# Reshaping a minibinder against 5-formyltetrahydrofolate cyclo-ligase

Target, the enzyme from Negativicoccus succinicivorans: MPEMTAAQAQKKALRRPLLEQRHHFEPALVSRAICERITASAMFRDANVIFGYLAMPQEINIDPVLRAALAEGKTVAVPKLTATLGIMDAVELTSWDNLALNRWEIREPRDTAVIDPSEFDLVLAPGLAFTRNGARLGMGGGYYDRWLVHTNAKTLGICAEAFLVTQIPLTPNDVTVDAVVTETAWYTAR

Starting minibinder, 64 residues: MSELEKFFKEAEEVVDDPKEKTDEEFLDAIAELYKKHGLGKNPDAQQKLSEILGLLYERAERKR

The predicted pose of the binder on its target:
Amino acid sequence: MPEMTAAQAQKKALRRPLLEQRHHFEPALVSRAICERITASAMFRDANVIFGYLAMPQEINIDPVLRAALAEGKTVAVPKLTATLGIMDAVELTSWDNLALNRWEIREPRDTAVIDPSEFDLVLAPGLAFTRNGARLGMGGGYYDRWLVHTNAKTLGICAEAFLVTQIPLTPNDVTVDAVVTETAWYTAR
Amino acid sequence: MSELEKFFKEAEEVVDDPKEKTDEEFLDAIAELYKKHGLGKNPDAQQKLSEILGLLYERAERKR
């Protein structure tokens, strides 16, 4: 049933001003520092199979992390949208030259393997906002919340300090992350 | 009316069309509108793509 909880209504209201703030934000100013913190971390060092993402223009660009992972012989996957709205696969990223635009004009690996969620050691999760305690506010499509329930990987939220908020109302379907990294700090949530 | 508002209005017509579509045909029709309105090249729409797809998912679920 489509009954909206108070938490869902609060999340929609919270997204509106954050999306406007994000429109004016330049992620390049912080992306290098964030990537350096990730690659120096135990979560990254200890992971052999990583689920990352190919940043949209307004997202924190983690390409350096993915390149470092590949250079070290780790397996890297990124999202690929399926024909079912709201559902994504994690597909292997083997080459930066093997990317094609999907029907939404988003870059995706061409014809690479789907990696089962249970195989991942680390997920690098984007979001619109996070709390220091690991609450995550996504863009409203539910793609990560639906995917993350199928993995036991450690999860790291990727966030600019400007998009840390004090509180995000959670519903039972919301997935939290184990830690959040910003350009200034690493925040362990659990 | 912004291009995003025009997209949603036209997308509602696709969702409300009584002609039966497979999931693939539906996504193709919506993606054609997405391209028609230049949303793939618009930084604001790119940022909001997940929200757009989520809203379309909810509406299509009610239609089904």

The site centred on a target loop carrying Arg103 and Trp104. From the binder's second helix, Glu24 and Asp28 formed salt bridges with the arginine, while Ile30, Ala31 and Tyr34 lay against the tryptophan. The binder's third helix also met that tryptophan and reached target residues including His23, Met56 and Leu85.

All structures and binding effects described here came from computational prediction, not from experiments. Each design was compared with its parent sequence, the best one up to that point.

## Design 1

With valine in place of Leu56 and glutamine in place of Tyr57, the binder scored below the starting sequence. In the third helix, Tyr57 had rested on target Leu85, whereas Leu56 had no consistent partner. The variant could not be placed reliably. Losing aromatic cover for the target's leucine may have hurt, but the changes were not tested separately.

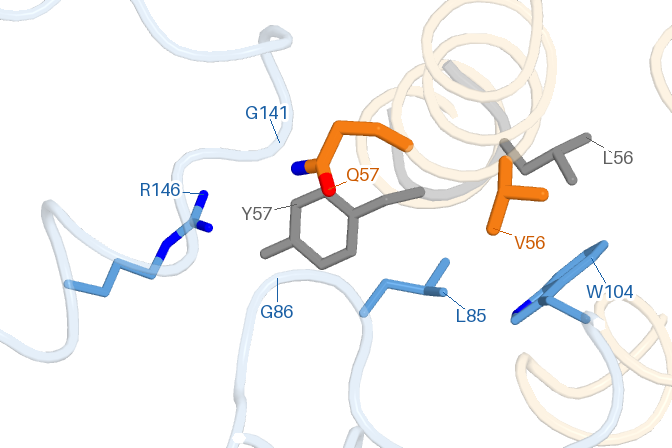
Valine in place of Leu56 and glutamine in place of Tyr57, with old side chains gray, new ones orange, and target residues including Leu85, Trp104 and Arg146 blue. The close-ups each come from a single predicted structure, whose polar contacts are dashed; the text follows the consensus of the predictions, so the two can differ.

## Design 2

Isoleucine in place of the binder's Asp44 was predicted to destabilize the complex. This third-helix aspartate had hydrogen-bonded to target His23. No dependable binding geometry emerged, but a hydrocarbon side chain cannot make that bond, which plausibly explained the loss.

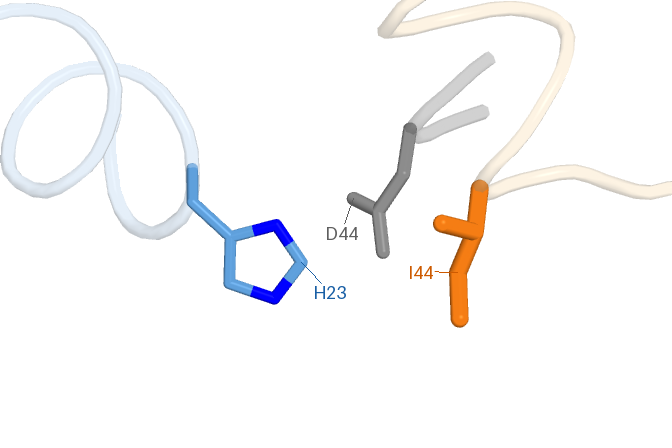
Isoleucine in place of Asp44, beside target His23.

## Design 3

Methionine in place of Gln47 and arginine in place of Leu49, both in the binder's third helix, were predicted to diminish binding. The glutamine had hydrogen-bonded to the backbone of target Leu19, and the leucine had nestled against target Trp104 and Ile106. The new arrangement was uncertain. Either removing the bond or bringing charge into a greasy patch could have been responsible.

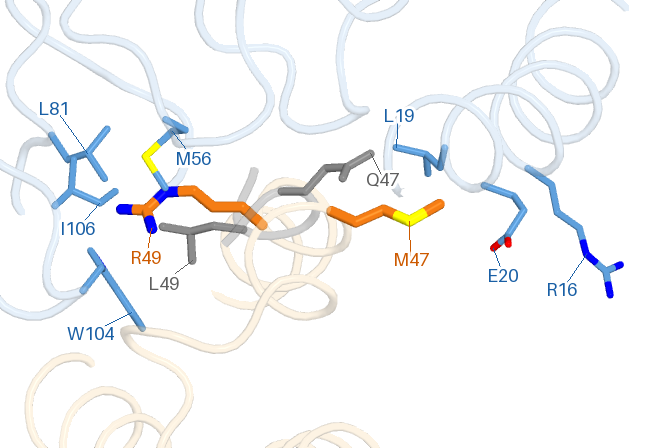
Methionine in place of Gln47 and arginine in place of Leu49, overlaid on the parent's pose near target Leu19, Trp104 and Ile106.

## Design 4

A binder with tyrosine in place of both Gly40 and Leu49 scored below the parent sequence. The glycine, in a loop, had only grazed target Trp104 and Glu105. With no trustworthy placement for the variant, crowding by either new ring remained a conjecture.

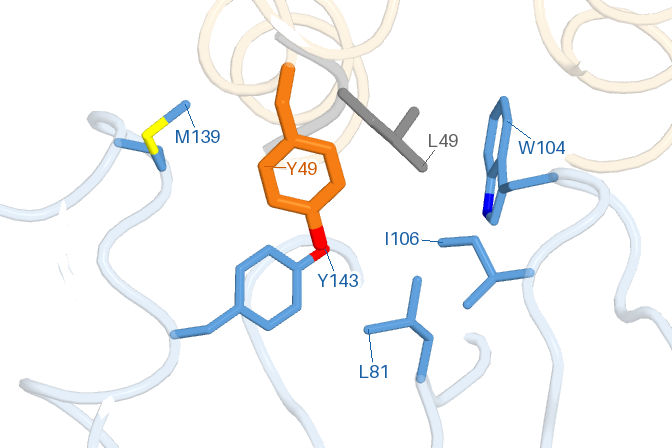
Tyrosine in place of Leu49, overlaid on the parent's pose near target Trp104, Ile106 and Tyr143.

## Design 5

Isoleucine in place of the binder's Leu49 was predicted to diminish binding. Its contacts could not be established. Because isoleucine matches leucine in size and greasiness but branches nearer the backbone, the result suggested that shape mattered beside target Trp104 and Ile106.

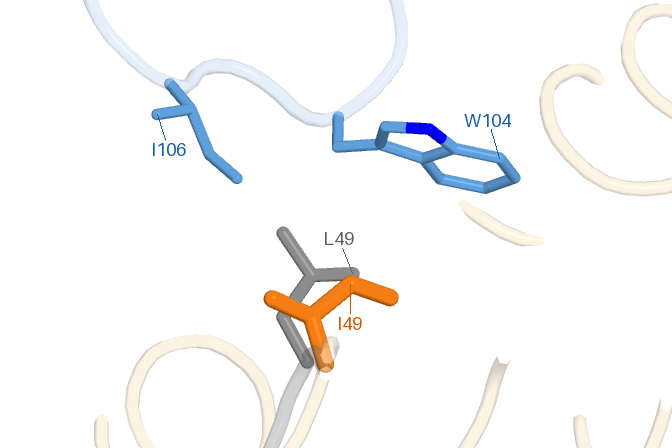
Isoleucine in place of Leu49, with target Trp104 and Ile106.

## Design 6

Lysine in place of Asp28 and threonine in place of Ala31, in the binder's second helix, were predicted to destabilize the complex. The aspartate had paired with target Arg103, and the alanine had fitted against that arginine and target Trp104. Charge repulsion and crowding were both plausible, although the modelled complex was too uncertain to show either.

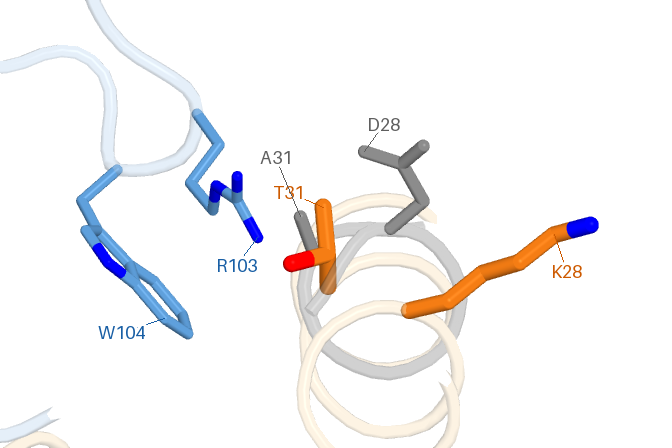
Lysine in place of Asp28 and threonine in place of Ala31, with target Arg103 and Trp104.

## Design 7

With methionine in place of Leu27 and serine in place of Gly40, the binder scored far above the starting sequence. The second-helix methionine kept leucine's contacts with target Ala83, Leu85 and Arg103 and also reached Trp104. The serine added a hydrogen bond to target Glu105, while binder Gln47 lost its bond to target Leu19. Both the longer, flexible side chain and the new polar link may have helped. This design became the parent sequence.

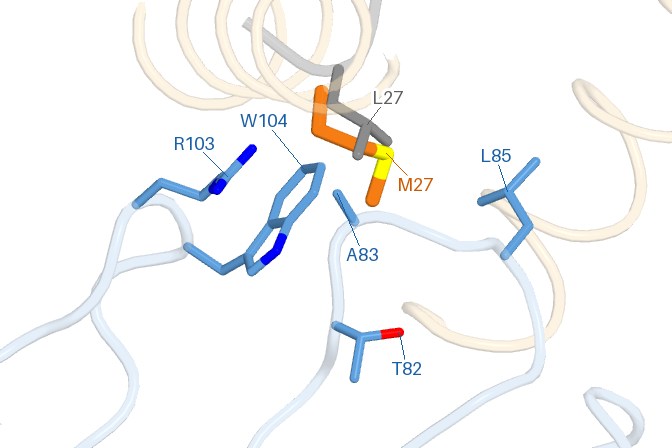
Methionine in place of Leu27, among target Ala83, Leu85, Arg103 and Trp104.

## Design 8

Serine in place of the binder's Met27 was predicted to diminish binding sharply. No convincing bound arrangement remained. A short, polar side chain presumably could not fill the space methionine had occupied between target Leu85 and Trp104.

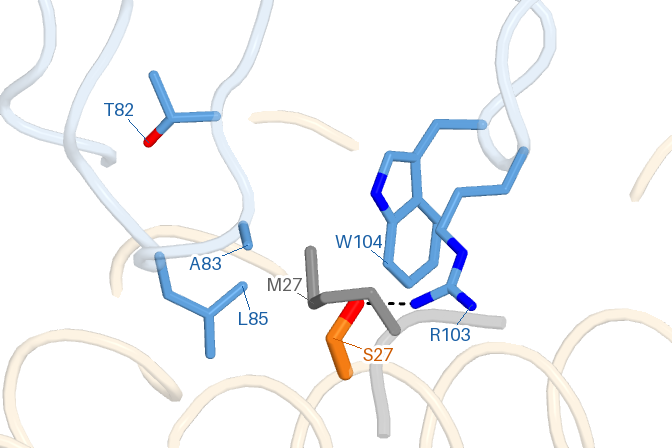
Serine in place of Met27, among target Ala83, Leu85, Arg103 and Trp104.

## Design 9

Asparagine in place of the binder's Ser40 and histidine in place of its Gln46 were predicted to boost binding. Asparagine preserved the hydrogen bond to target Glu105. In the third helix, histidine retained the contact with target Met56 and added Ile106, perhaps because its ring offered a broader surface. Binder Glu24 also gained a backbone hydrogen bond with target Arg103. Both changes were carried forward, their separate contributions unresolved by this comparison.

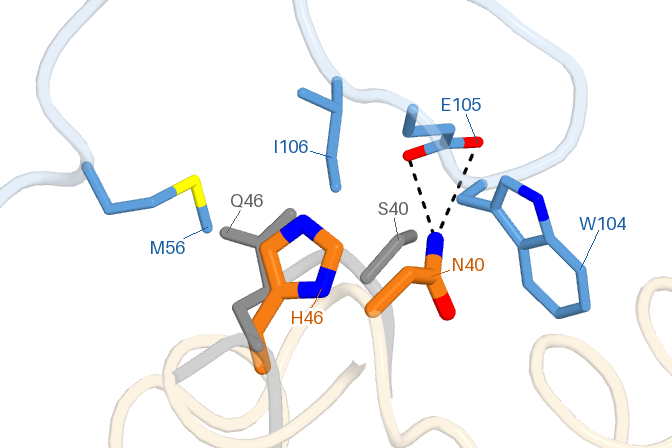
Asparagine in place of Ser40 and histidine in place of Gln46, with target Met56, Glu105 and Ile106.

## Design 10

Glycine in place of the binder's Ser50 was predicted to stabilize the complex. The serine had leaned on target Tyr143, whereas glycine only brushed target Gly141. Farther along the third helix, Tyr57 gained contact with target Arg146. Glycine usually makes a helix less stable, but removing the side chain may have let this one settle more comfortably against the target. The change joined the parent sequence.

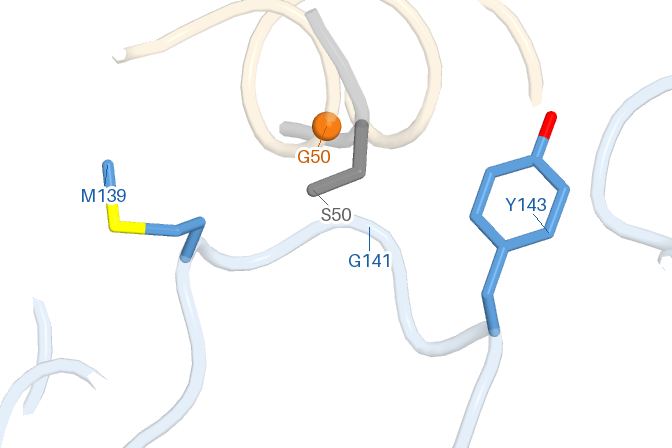
Glycine in place of Ser50, near target Met139, Gly141 and Tyr143.

## Design 11

With leucine in place of Phe8 and serine in place of Asn40, the binder scored far below the parent sequence. Position 8, in the first helix, made no lasting target contact before or after. The serine touched target Glu105 without asparagine's hydrogen bond, and binder Tyr34 lost contact with target Trp104. The loop change may have loosened the interface, though an effect of position 8 on the fold could not be excluded.

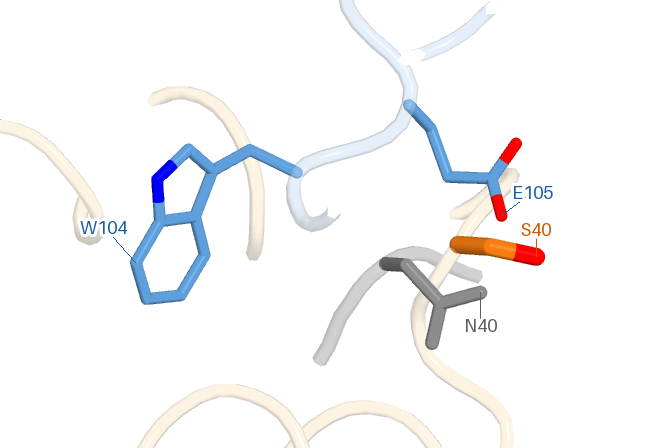
Serine in place of Asn40, beside target Trp104 and Glu105.

## Design 12

Alanine in place of the binder's Asn40 was predicted to destabilize the complex greatly. Its methyl group still met target Glu105 but could not donate a hydrogen bond. Binder Glu24 and Lys35 also lost hydrogen bonds with target Arg103, suggesting that the loop residue helped position the second helix.

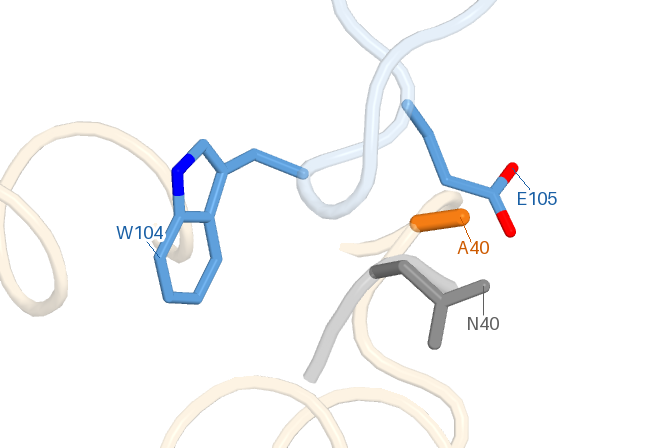
Alanine in place of Asn40, beside target Trp104 and Glu105.

## Design 13

Glutamine in place of Met27 and glycine in place of Ala31 left the binder scoring far below the parent sequence. Glutamine hydrogen-bonded to target Arg103 and the backbone of Ala83 but no longer reached Trp104. Glycine scarcely met the arginine and tryptophan that alanine had contacted. The new polar bonds apparently did not compensate for poorer nonpolar packing or a more flexible helix.

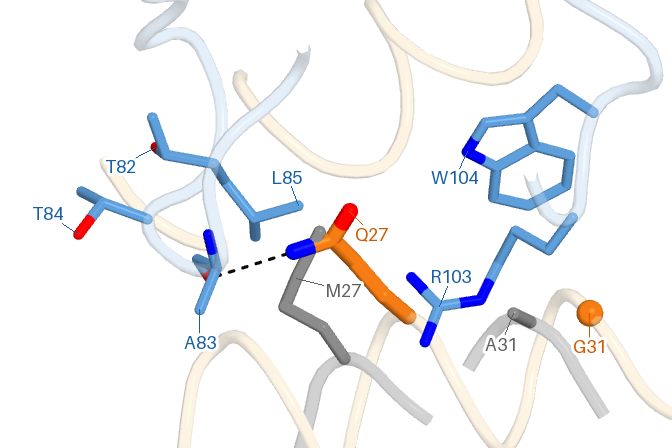
Glutamine in place of Met27 and glycine in place of Ala31, with target Ala83, Leu85, Arg103 and Trp104.

## Design 14

Arginine in place of the binder's Lys35, with serine in place of its Asn40, was predicted to diminish binding substantially. The second-helix lysine had bonded to the backbone of target Arg103 and touched Glu105, whereas its replacement made only glancing contact with Arg103. Serine kept a hydrogen bond to target Glu105, but binder Lys41 lost its salt bridge there. Either change could have contributed.

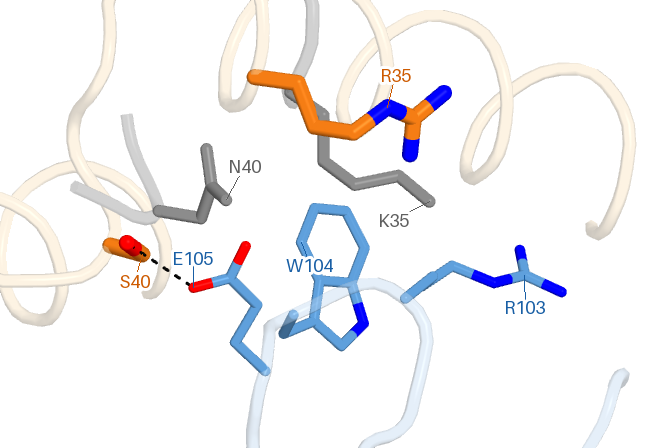
Arginine in place of Lys35 and serine in place of Asn40, with target Arg103, Trp104 and Glu105.

## Design 15

On its own, serine in place of the binder's Asn40 scored far below the parent sequence. The hydrogen bond to target Glu105 survived, so its presence alone did not explain asparagine's advantage. Elsewhere, binder Lys35 lost its bond to target Arg103, and binder Lys41 its salt bridge to target Glu105. Asparagine's longer reach may have held the loop at a spacing that suited these neighbours, which neither serine nor alanine reproduced.

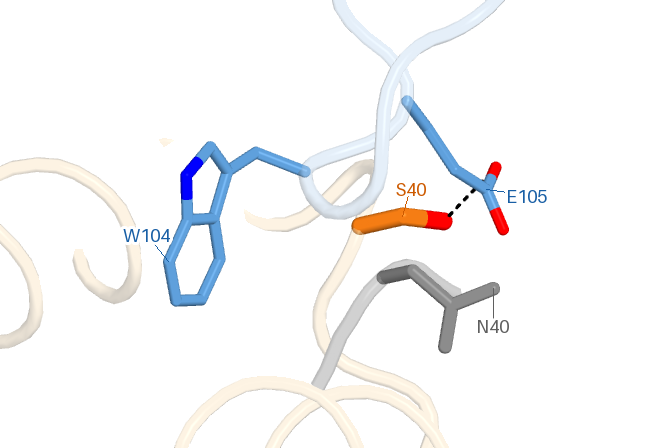
Serine in place of Asn40, with target Trp104 and Glu105.

## Design 16

Arginine in place of the binder's Lys35 and valine in place of its Ala60 were predicted to destabilize the complex. Arginine kept the bond to the backbone of target Arg103 but lost contact with Glu105. The third-helix valine reached target Leu85, where alanine had made no regular contact. Lysine may have fitted the target loop better, but neither change was tested alone.

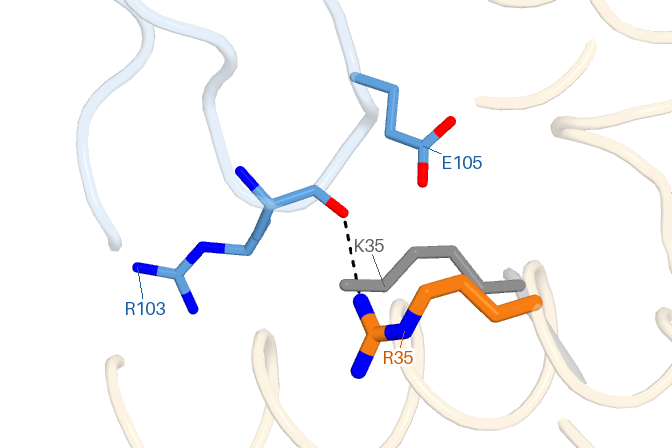
Arginine in place of Lys35, with target Arg103 and Glu105.

## What the predictions favored

Design 10 was the best overall and scored far above the start. It carried methionine in place of Leu27, asparagine in place of Gly40, histidine in place of Gln46 and glycine in place of Ser50.

Final sequence: MSELEKFFKEAEEVVDDPKEKTDEEFMDAIAELYKKHGLNKNPDAHQKLGEILGLLYERAERKR

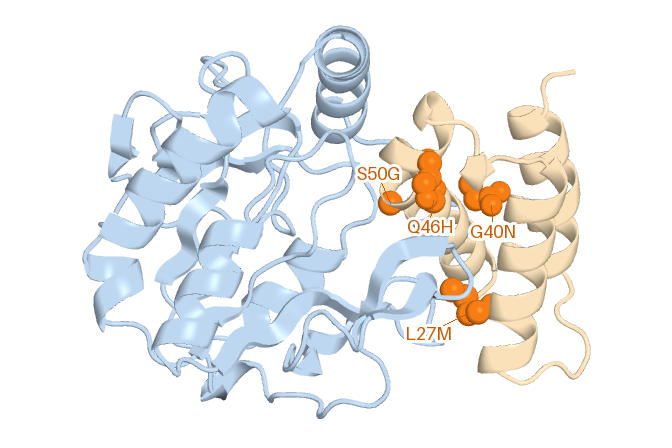
The final complex, with the target pale blue, the binder pale orange and side chains that differ from the start as orange spheres.

The predictions favored nonpolar cover for target Trp104, supplied by binder Met27, Ile30, Ala31, Tyr34, Leu49 and Leu53. Binder position 27 did best with a long hydrophobic side chain, and position 49 with leucine. Along the third helix, the preferred design had Asp44 bonded to target His23, histidine at 46, no side chain at 50, and Tyr57 against target Leu85 and Arg146.

Around that core, they favored complementary polar groups: acidic binder residues at 24 and 28 for target Arg103, and lysines at 35 and 41 with asparagine at 40 for target Glu105.

The clearest binder changes to avoid were serine at 27, serine or alanine in place of Asn40, and isoleucine at 44 or 49. Charge reversal at 28, replacement of Ala31 and arginine at 35 were disfavored only as parts of paired changes. New hydrogen bonds did not ensure better predicted binding when contacts with target Arg103, Trp104 and Glu105 were lost in exchange.